Scientist: How does an antibody grip a site where acidic loops lie beside exposed hydrophobic side chains? Covering charged groups costs them their water, while nonpolar surfaces need a close fit. The target is a cupin type-2 domain-containing protein from Halobacteria, and the binder is an antibody Fv.

Target: MSDTPSADTDADDSPFGHTHFVDDDCLASPPAGKVVRFRERPDDPETDPLRFDMWLAAEGSHGPMRHVHPEQVERLSVQSGTMGITHEGDRRQLTAGATAVVPAGDVHRFWNAGDDVLHVRGSVTPGLRTEQFMRVTYGLARDGAPVTPSGMPLNALRLAVLLDEFDDMLLLAHLPMWLQLLGIRTTAVLGRAVGYDNRYPEYLPVRRE

Starting design: VH: QVQLQESGPGLVKPSETLSLTCTVSGFSVFFRRYHWVRQAPGKGLEWLGVIKFKGGTHYNTPFTSRLTISVDTSKNQFSLKLSSVTAADTAVYYCAREEGPALEHWGQGTLVTVSS VL: EIVLTQSPDFQSVTPKEKVTITCRASQSVRSDLHWYQQKPDQSPKLLIKHASTLMSGIPSRFSGSGSGTDFTLTINSLEAEDAATYYCQQSRSLPWTFGQGTKLEIK

Structure prediction before any mutation:
Amino acid sequence: MSDTPSADTDADDSPFGHTHFVDDDCLASPPAGKVVRFRERPDDPETDPLRFDMWLAAEGSHGPMRHVHPEQVERLSVQSGTMGITHEGDRRQLTAGATAVVPAGDVHRFWNAGDDVLHVRGSVTPGLRTEQFMRVTYGLARDGAPVTPSGMPLNALRLAVLLDEFDDMLLLAHLPMWLQLLGIRTTAVLGRAVGYDNRYPEYLPVRRE
Amino acid sequence: QVQLQESGPGLVKPSETLSLTCTVSGFSVFFRRYHWVRQAPGKGLEWLGVIKFKGGTHYNTPFTSRLTISVDTSKNQFSLKLSSVTAADTAVYYCAREEGPALEHWGQGTLVTVSS
Amino acid sequence: EIVLTQSPDFQSVTPKEKVTITCRASQSVRSDLHWYQQKPDQSPKLLIKHASTLMSGIPSRFSGSGSGTDFTLTINSLEAEDAATYYCQQSRSLPWTFGQGTKLEIK
Repeated sequence: MSDTPSADTDADDSPFGHTHFVDDDCLASPPAGKVVRFRERPDDPETDPLRFDMWLAAEGSHGPMRHVHPEQVERLSVQSGTMGITHEGDRRQLTAGATAVVPAGDVHRFWNAGDDVLHVRGSVTPGLRTEQFMRVTYGLARDGAPVTPSGMPLNALRLAVLLDEFDDMLLLAHLPMWLQLLGIRTTAVLGRAVGYDNRYPEYLPVRRE
Repeated sequence: QVQLQESGPGLVKPSETLSLTCTVSGFSVFFRRYHWVRQAPGKGLEWLGVIKFKGGTHYNTPFTSRLTISVDTSKNQFSLKLSSVTAADTAVYYCAREEGPALEHWGQGTLVTVSS
Repeated sequence: EIVLTQSPDFQSVTPKEKVTITCRASQSVRSDLHWYQQKPDQSPKLLIKHASTLMSGIPSRFSGSGSGTDFTLTINSLEAEDAATYYCQQSRSLPWTFGQGTKLEIK
């Protein structure tokens, strides 16, 4: 019965109910209870934002672990539902119409704090390779790779290869940053040696023009 | 509260290397992007270059052969070296931190005079 | 590289009057244009980013507008402390560039 973000505007349809990709612009991670839809891709990844919609299920979903973006400002605007957010130790709950801005270098985490689907309209500026990162992580989760509740690979070698490839996207908050990068790099060497891919072309979009 | 402070010699002889350091306090230099901008006496602002996360750099075209920007995360500093200076390099030098695509935080500036 | 041309170079103005400074880009910078104020012997201060977003702590008499190639900084009801040099700056493409500056003085 109450299983929908129904009665949203025409621009805010929810693809919940799908167990895989909806289309080329929309990704599902059923194990993480997350769906993302890309609204606007950067023309220049070093300057322009990636803009997206994200839906987190009321139950069975988790937001990302506490993390930091080294160069990206993240903006999260609640469209419906209730978003919990921790930003530099401050915990808030935001409802429709509210926006959180997370500057680069600030530790944060967000999640669905309500009883309904959370719909957030977000952006990261600059976009960098955030879409590619999401396509790989969502694809692995959708296709049955063991993942954390947040949708990240549980296999440490696979995770290290992925993070080494996308080493400018996010860092975990509980480790010294340079040590984290070194550990990821060295572990990824082993991961590649035992056969984990670092590209995952099957999840990335076909190159256009 | 983020603060940036330039330091270095105020006088440099022609043909030598101008070397400046920007000390960042209240924020880790490891994150975001950092810029150098200069202003010759009585003149406008001239962008020199940027250093990004993990050390990537881009320099303004006239300076590509003479300019080096580097970072020292252990000291929370980033630096500028400009080789083969002339009187035309006399200026106030500013360091700045990028927030989004604009320069929100600036140092106080330091005058460097190139003279015999 | 993208050249920014400000107008006027210099203006002497009476307090309480409206002041308009323009910045023209040699090619489109979309909305990636920012305005700075620099008082004598001080570092530049960011007033407006992304053409029209007023920075926290900047008086509401300052506003910015424009997109593409033509941009305007407006000071409604000039105050004495607004005597300064104003620069536009584009971040659309590297190298970043500044306009030549507009100096405002109080009559």

Colleague: Every structure and outcome here is predicted, not measured. Numbering runs sequentially along each chain. Binder residues carry VH or VL, and the others belong to the target. Each candidate is compared with the baseline, the best design so far.

Scientist: Is binding lost with VH R33Y + VL D32Y?

Colleague: Yes, predicted binding declines sharply, and no reliable pose emerges. VH Arg33 forms salt bridges with Glu46 and Glu71, which tyrosine cannot do. That loss may outweigh removing the repulsion between VL Asp32 and Asp48, though the replacements aren't separated.

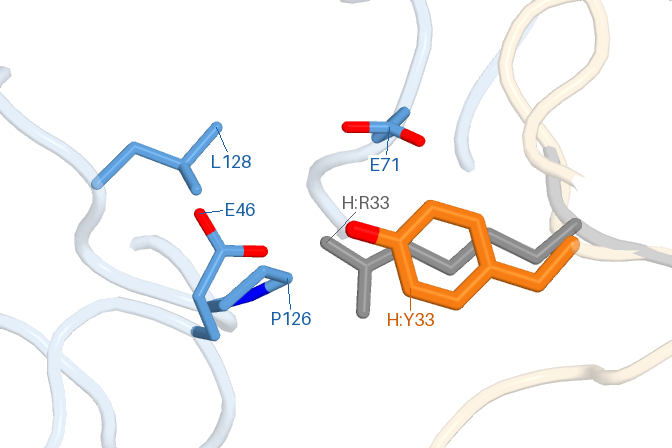
VH R33Y laid onto the baseline pose near Glu46 and Glu71, with the old side chain gray, the new one orange and target residues blue. The close-ups each come from a single predicted structure, whose polar contacts are dashed; only those that persist from model to model count as bonds in the text.

Scientist: Does VH F53M weaken or strengthen binding?

Colleague: It weakens predicted binding greatly. VH Phe53, in CDR-H2, rests against Pro70, Glu71 and Asp168. Methionine yields no trustworthy complex, perhaps because a flexible chain cannot replace a flat ring.

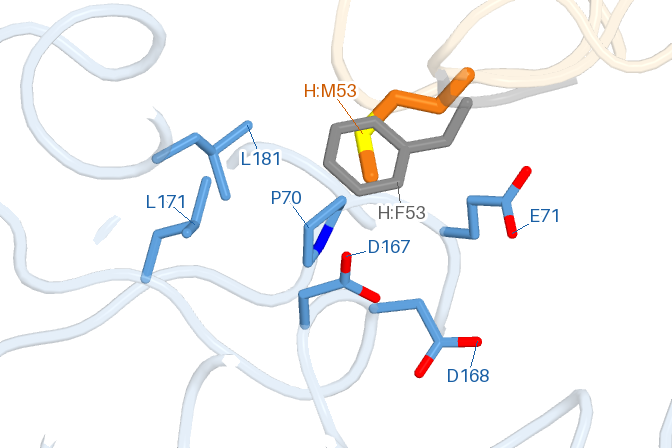
VH F53M laid onto the baseline pose near Pro70, Glu71 and Asp168.

Scientist: Tell me whether VH R32V leaves binding better or worse than the baseline.

Colleague: Far worse in the prediction, with no settled pose. VH Arg32, in CDR-H1, lies against Ala104 and hydrogen-bonds to its backbone, while its own backbone bonds to Pro70's. Short, branched valine may disturb both contacts.

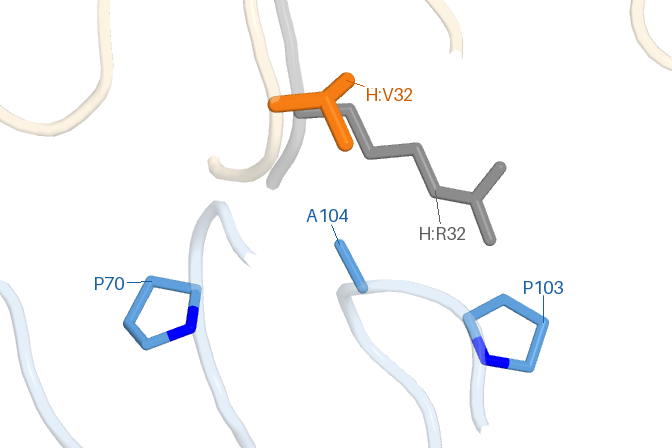
VH R32V with Pro70, Pro103 and Ala104.

Scientist: If VL S91R were the only difference, would binding remain the same?

Colleague: No, it is expected to fall steeply. VL Ser91 only grazes Thr47, and with arginine the binder's placement becomes uncertain. Positive charge might suit an acidic loop, but there may be no room here.

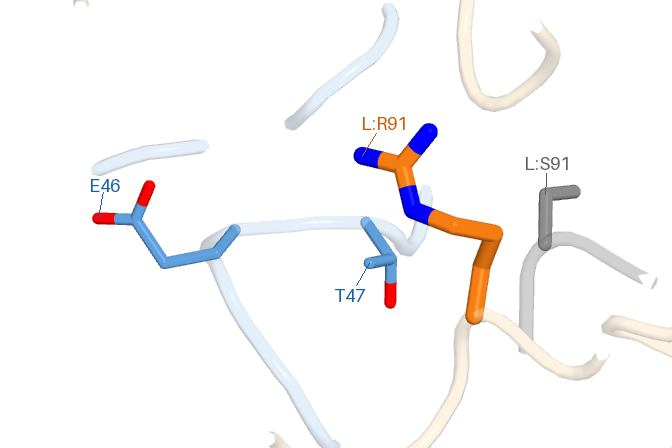
VL S91R with Glu46 and Thr47.

Scientist: Is VH R32L likely to make the binder stickier?

Colleague: No, it is predicted to be much less sticky. Like valine, leucine gives no dependable pose and lacks a side-chain donor for Ala104's backbone, suggesting that arginine's reach and polar tip matter.

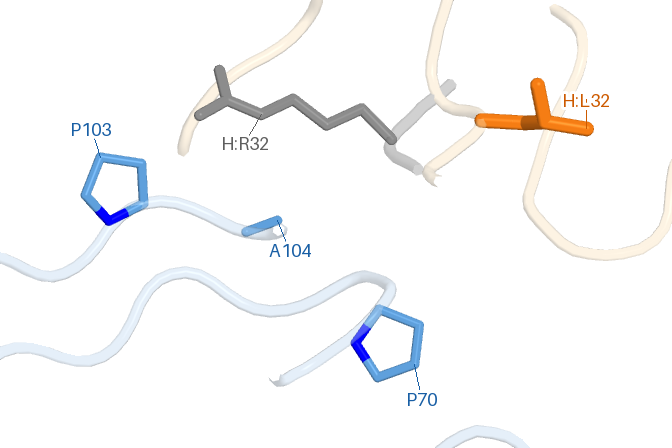
VH R32L with Pro70, Pro103 and Ala104.

Scientist: Is binding lost with VH F31Y + R32M?

Colleague: Yes, computed binding drops heavily, leaving the pose unresolved. VH Phe31 nestles among Val68, Pro70, Gly105 and Met177, where a hydroxyl may fit poorly. Losing VH Arg32 could also explain the drop by itself.

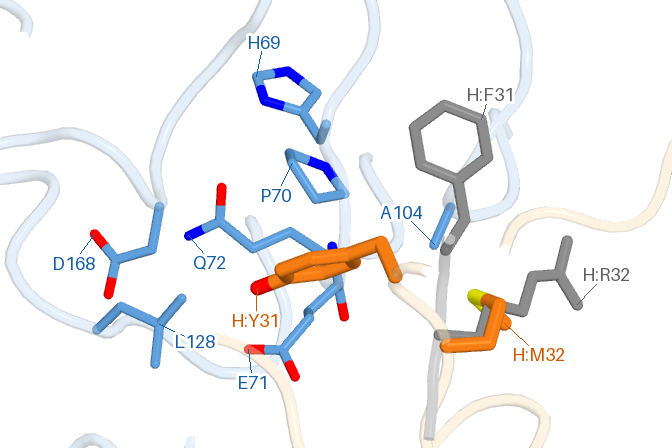
VH F31Y + R32M laid onto the baseline pose near Pro70 and Ala104.

Scientist: Does VH R33K + K52H weaken or strengthen binding?

Colleague: It weakens modelled binding severely, with no clear docking. VH Arg33 and VH Lys52 both pair with Glu46. Lysine offers fewer hydrogen bonds than arginine and histidine is mostly neutral, so that acid is probably less well served.

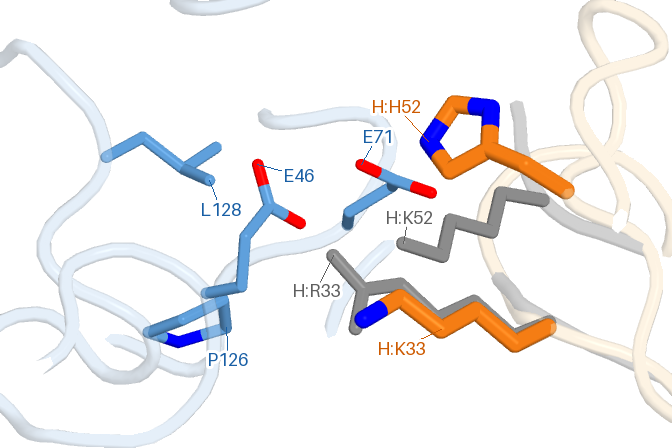
VH R33K + K52H laid onto the baseline pose near Glu46 and Glu71.

Scientist: Tell me whether VH F53L leaves binding better or worse.

Colleague: Much worse, as predicted, and the pose is unreliable. Neither leucine nor methionine substitutes for the ring against Pro70 and Glu71, so hydrophobicity alone seems insufficient.

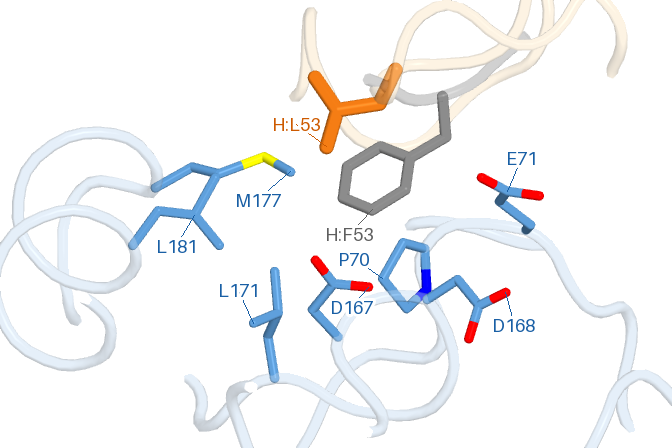
VH F53L with Pro70, Glu71 and Asp168.

Scientist: If VH G56R were the only difference, would binding remain the same?

Colleague: No, predicted binding increases, and this becomes the baseline. VH Gly56 has no stable contact, and arginine only brushes Asp168. Elsewhere, VH Arg32 gains a salt bridge to Asp106. Extra positive charge near acids may help, but the direct contact explains little.

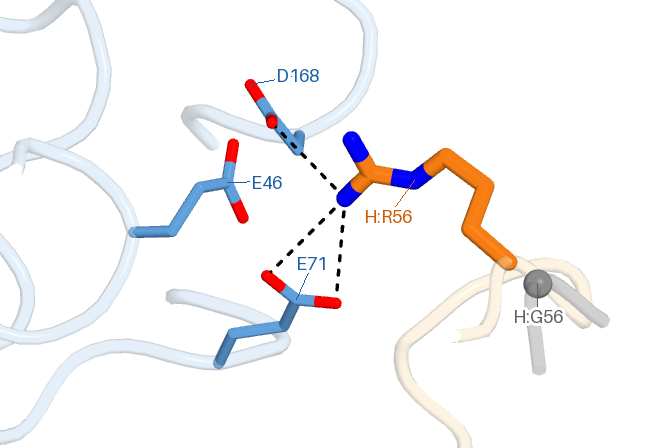
VH G56R with Glu46, Glu71 and Asp168.

Scientist: Is VH G100E likely to make the binder stickier?

Colleague: Yes, it is predicted to be stickier, and it is kept. In CDR-H3, glycine hardly reaches Val73, Arg75 or Thr125. Glutamate lies against Val73 and Thr125 and forms a salt bridge with Arg75, apparently matching a positive spot on an acidic surface.

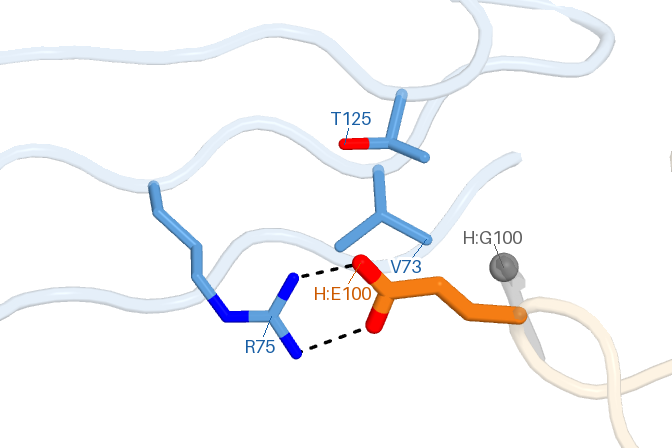
VH G100E with Val73, Arg75 and Thr125.

Scientist: Is binding lost with VH P101I?

Colleague: No, computed binding improves, so this joins the baseline. Proline makes no lasting contact, whereas isoleucine fits against Thr47 and Pro126, and VH Glu99 now meets Val73. Added nonpolar burial is a plausible reason.

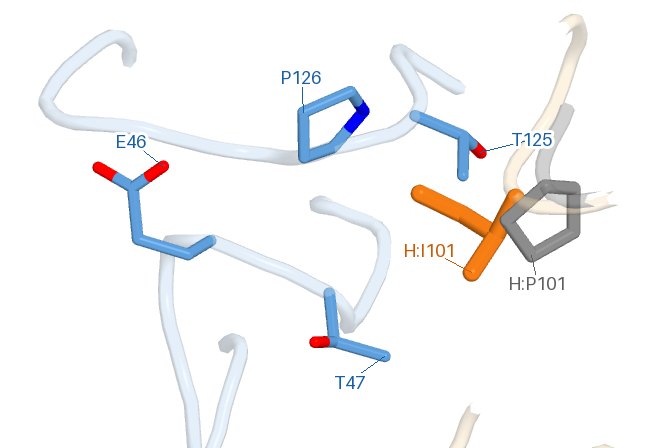
VH P101I with Thr47 and Pro126.

Scientist: Does VH E99Q + E100K weaken or strengthen binding?

Colleague: It weakens predicted binding drastically, and no convincing pose remains. VH Glu99 contacts Val73 and Pro103, while VH Glu100 pairs with Arg75. Lysine would presumably turn that attraction into repulsion, though glutamine's share is unknown.

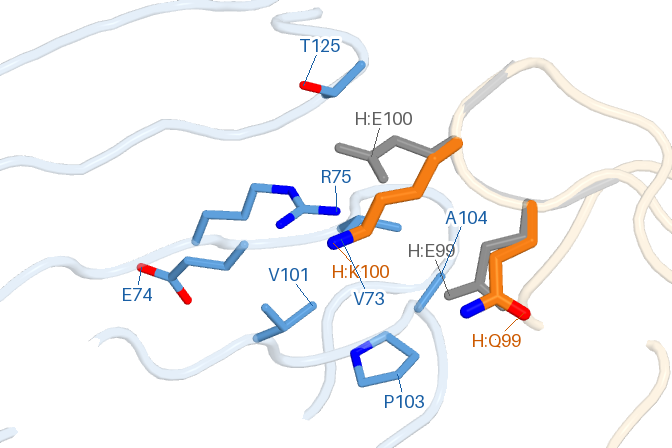
VH E99Q + E100K laid onto the baseline pose near Val73, Arg75 and Pro103.

Scientist: Tell me whether VH F31I + VL R30K leaves binding better or worse.

Colleague: Worse, by prediction. Isoleucine keeps Pro70 and Met177 but loses Val68 and Gly105. VL Lys30 pairs with Glu40 instead of Asp43 and Asp48. VH Arg56 also loses the salt bridges it now makes with Glu46 and Glu71 in the baseline. Either replacement could be responsible.

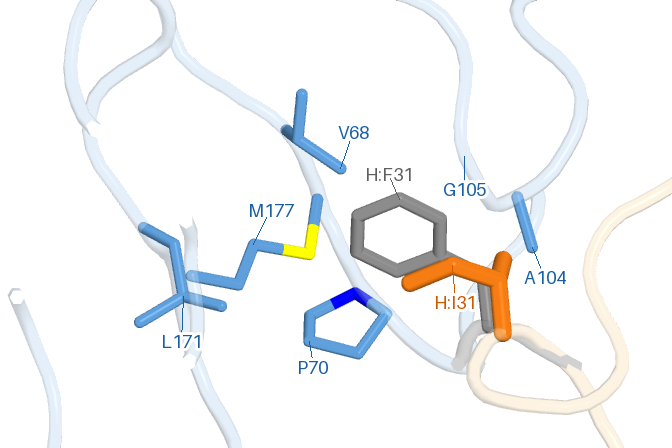
VH F31I with Val68, Pro70, Gly105 and Met177.

Scientist: If VH F30L + F53Y were the only difference, would binding remain the same?

Colleague: Yes, it is expected to stay about the same, so the baseline stands. VH Phe30 contacts Leu171, Met177, Trp178 and Leu181, while leucine merely skims the first two. VH Tyr53 retains Pro70, Glu71 and Asp168, consistent with a need for an aromatic ring. It loses Leu171, which VH Phe31 picks up.

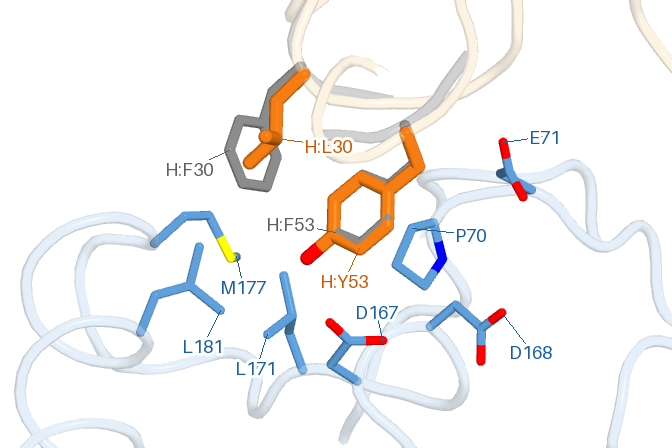
VH F30L + F53Y with Pro70, Glu71, Leu171 and Met177.

Scientist: Is VH F31L likely to make the binder stickier?

Colleague: No, predicted binding is essentially unchanged, and phenylalanine stays. Leucine gives up Val68 but holds Pro70, Gly105 and Met177, which seems enough.

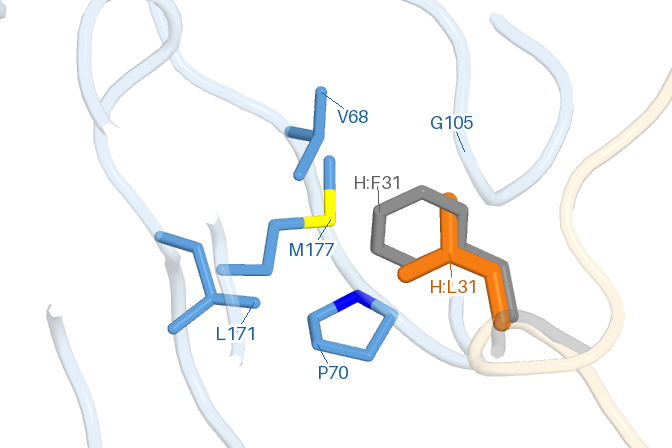
VH F31L with Val68, Pro70, Gly105 and Met177.

Scientist: Is binding lost with VH S28N + VL D32Y?

Colleague: No, modelled binding rises, and both are carried forward. Neither residue at VH 28 has a steady contact. VL Asp32 sits near the like charge of Asp48, whereas tyrosine hydrogen-bonds to Asp48, leans on Thr47 and bonds to its backbone. That probably drives the gain, and suggests VH R33Y caused the earlier pair's decline.

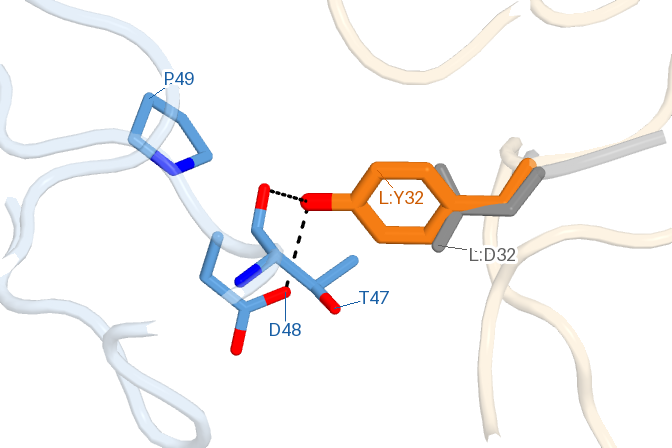
VL D32Y with Thr47, Asp48 and Pro49.

Scientist: Does VL Y32V weaken or strengthen binding?

Colleague: It weakens predicted binding. Valine scarcely reaches Asp48 and forfeits tyrosine's hydrogen bonds and Thr47 contact, while VH Arg56 shifts from Glu46 and Glu71 to Asp167. Tyrosine therefore appears to do more than remove a negative charge.

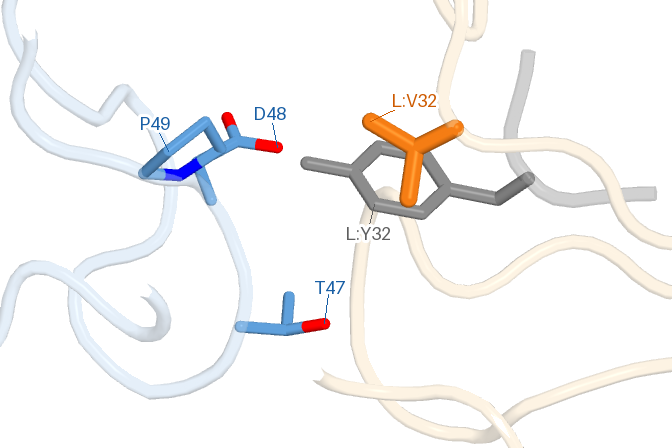
VL Y32V with Thr47, Asp48 and Pro49.

Scientist: Which design is best overall?

Colleague: The one carrying VH S28N + G56R + G100E + P101I and VL D32Y, which is predicted to bind far better than the start, with a confidently modelled interface.

Final design: VH: QVQLQESGPGLVKPSETLSLTCTVSGFNVFFRRYHWVRQAPGKGLEWLGVIKFKGRTHYNTPFTSRLTISVDTSKNQFSLKLSSVTAADTAVYYCAREEEIALEHWGQGTLVTVSS VL: EIVLTQSPDFQSVTPKEKVTITCRASQSVRSYLHWYQQKPDQSPKLLIKHASTLMSGIPSRFSGSGSGTDFTLTINSLEAEDAATYYCQQSRSLPWTFGQGTKLEIK

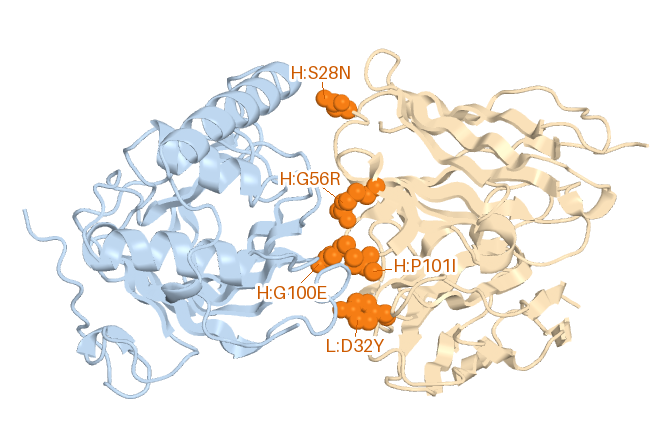
The final complex, with the target pale blue, the binder pale orange and side chains that differ from the start as orange spheres.

Scientist: So what does this target want from a binder?

Colleague: The predictions favor positive side chains facing its acids: VH Arg33, Lys52 and Arg56 around the target's Glu46 and Glu71, VH Lys54 at Asp167, and VL Arg30 and Arg92 near the target's Asp48. Arg75 instead calls for an acid, VH Glu100. They also favor VH Arg32 against Ala104, VH Ile101 against Thr47 and Pro126, and VL Tyr32 bonding to Thr47 and Asp48.

Around Pro70 and Met177, they favor an aromatic ring at VH 53 and hydrophobic residues at VH 30 and 31, where leucine appears tolerable. They disfavor aliphatic replacements at VH 32 or 53, arginine at VL 91 and valine at VL 32. Judging from paired replacements, disturbing the salt bridges of VH 33, 52 and 100 is also best avoided.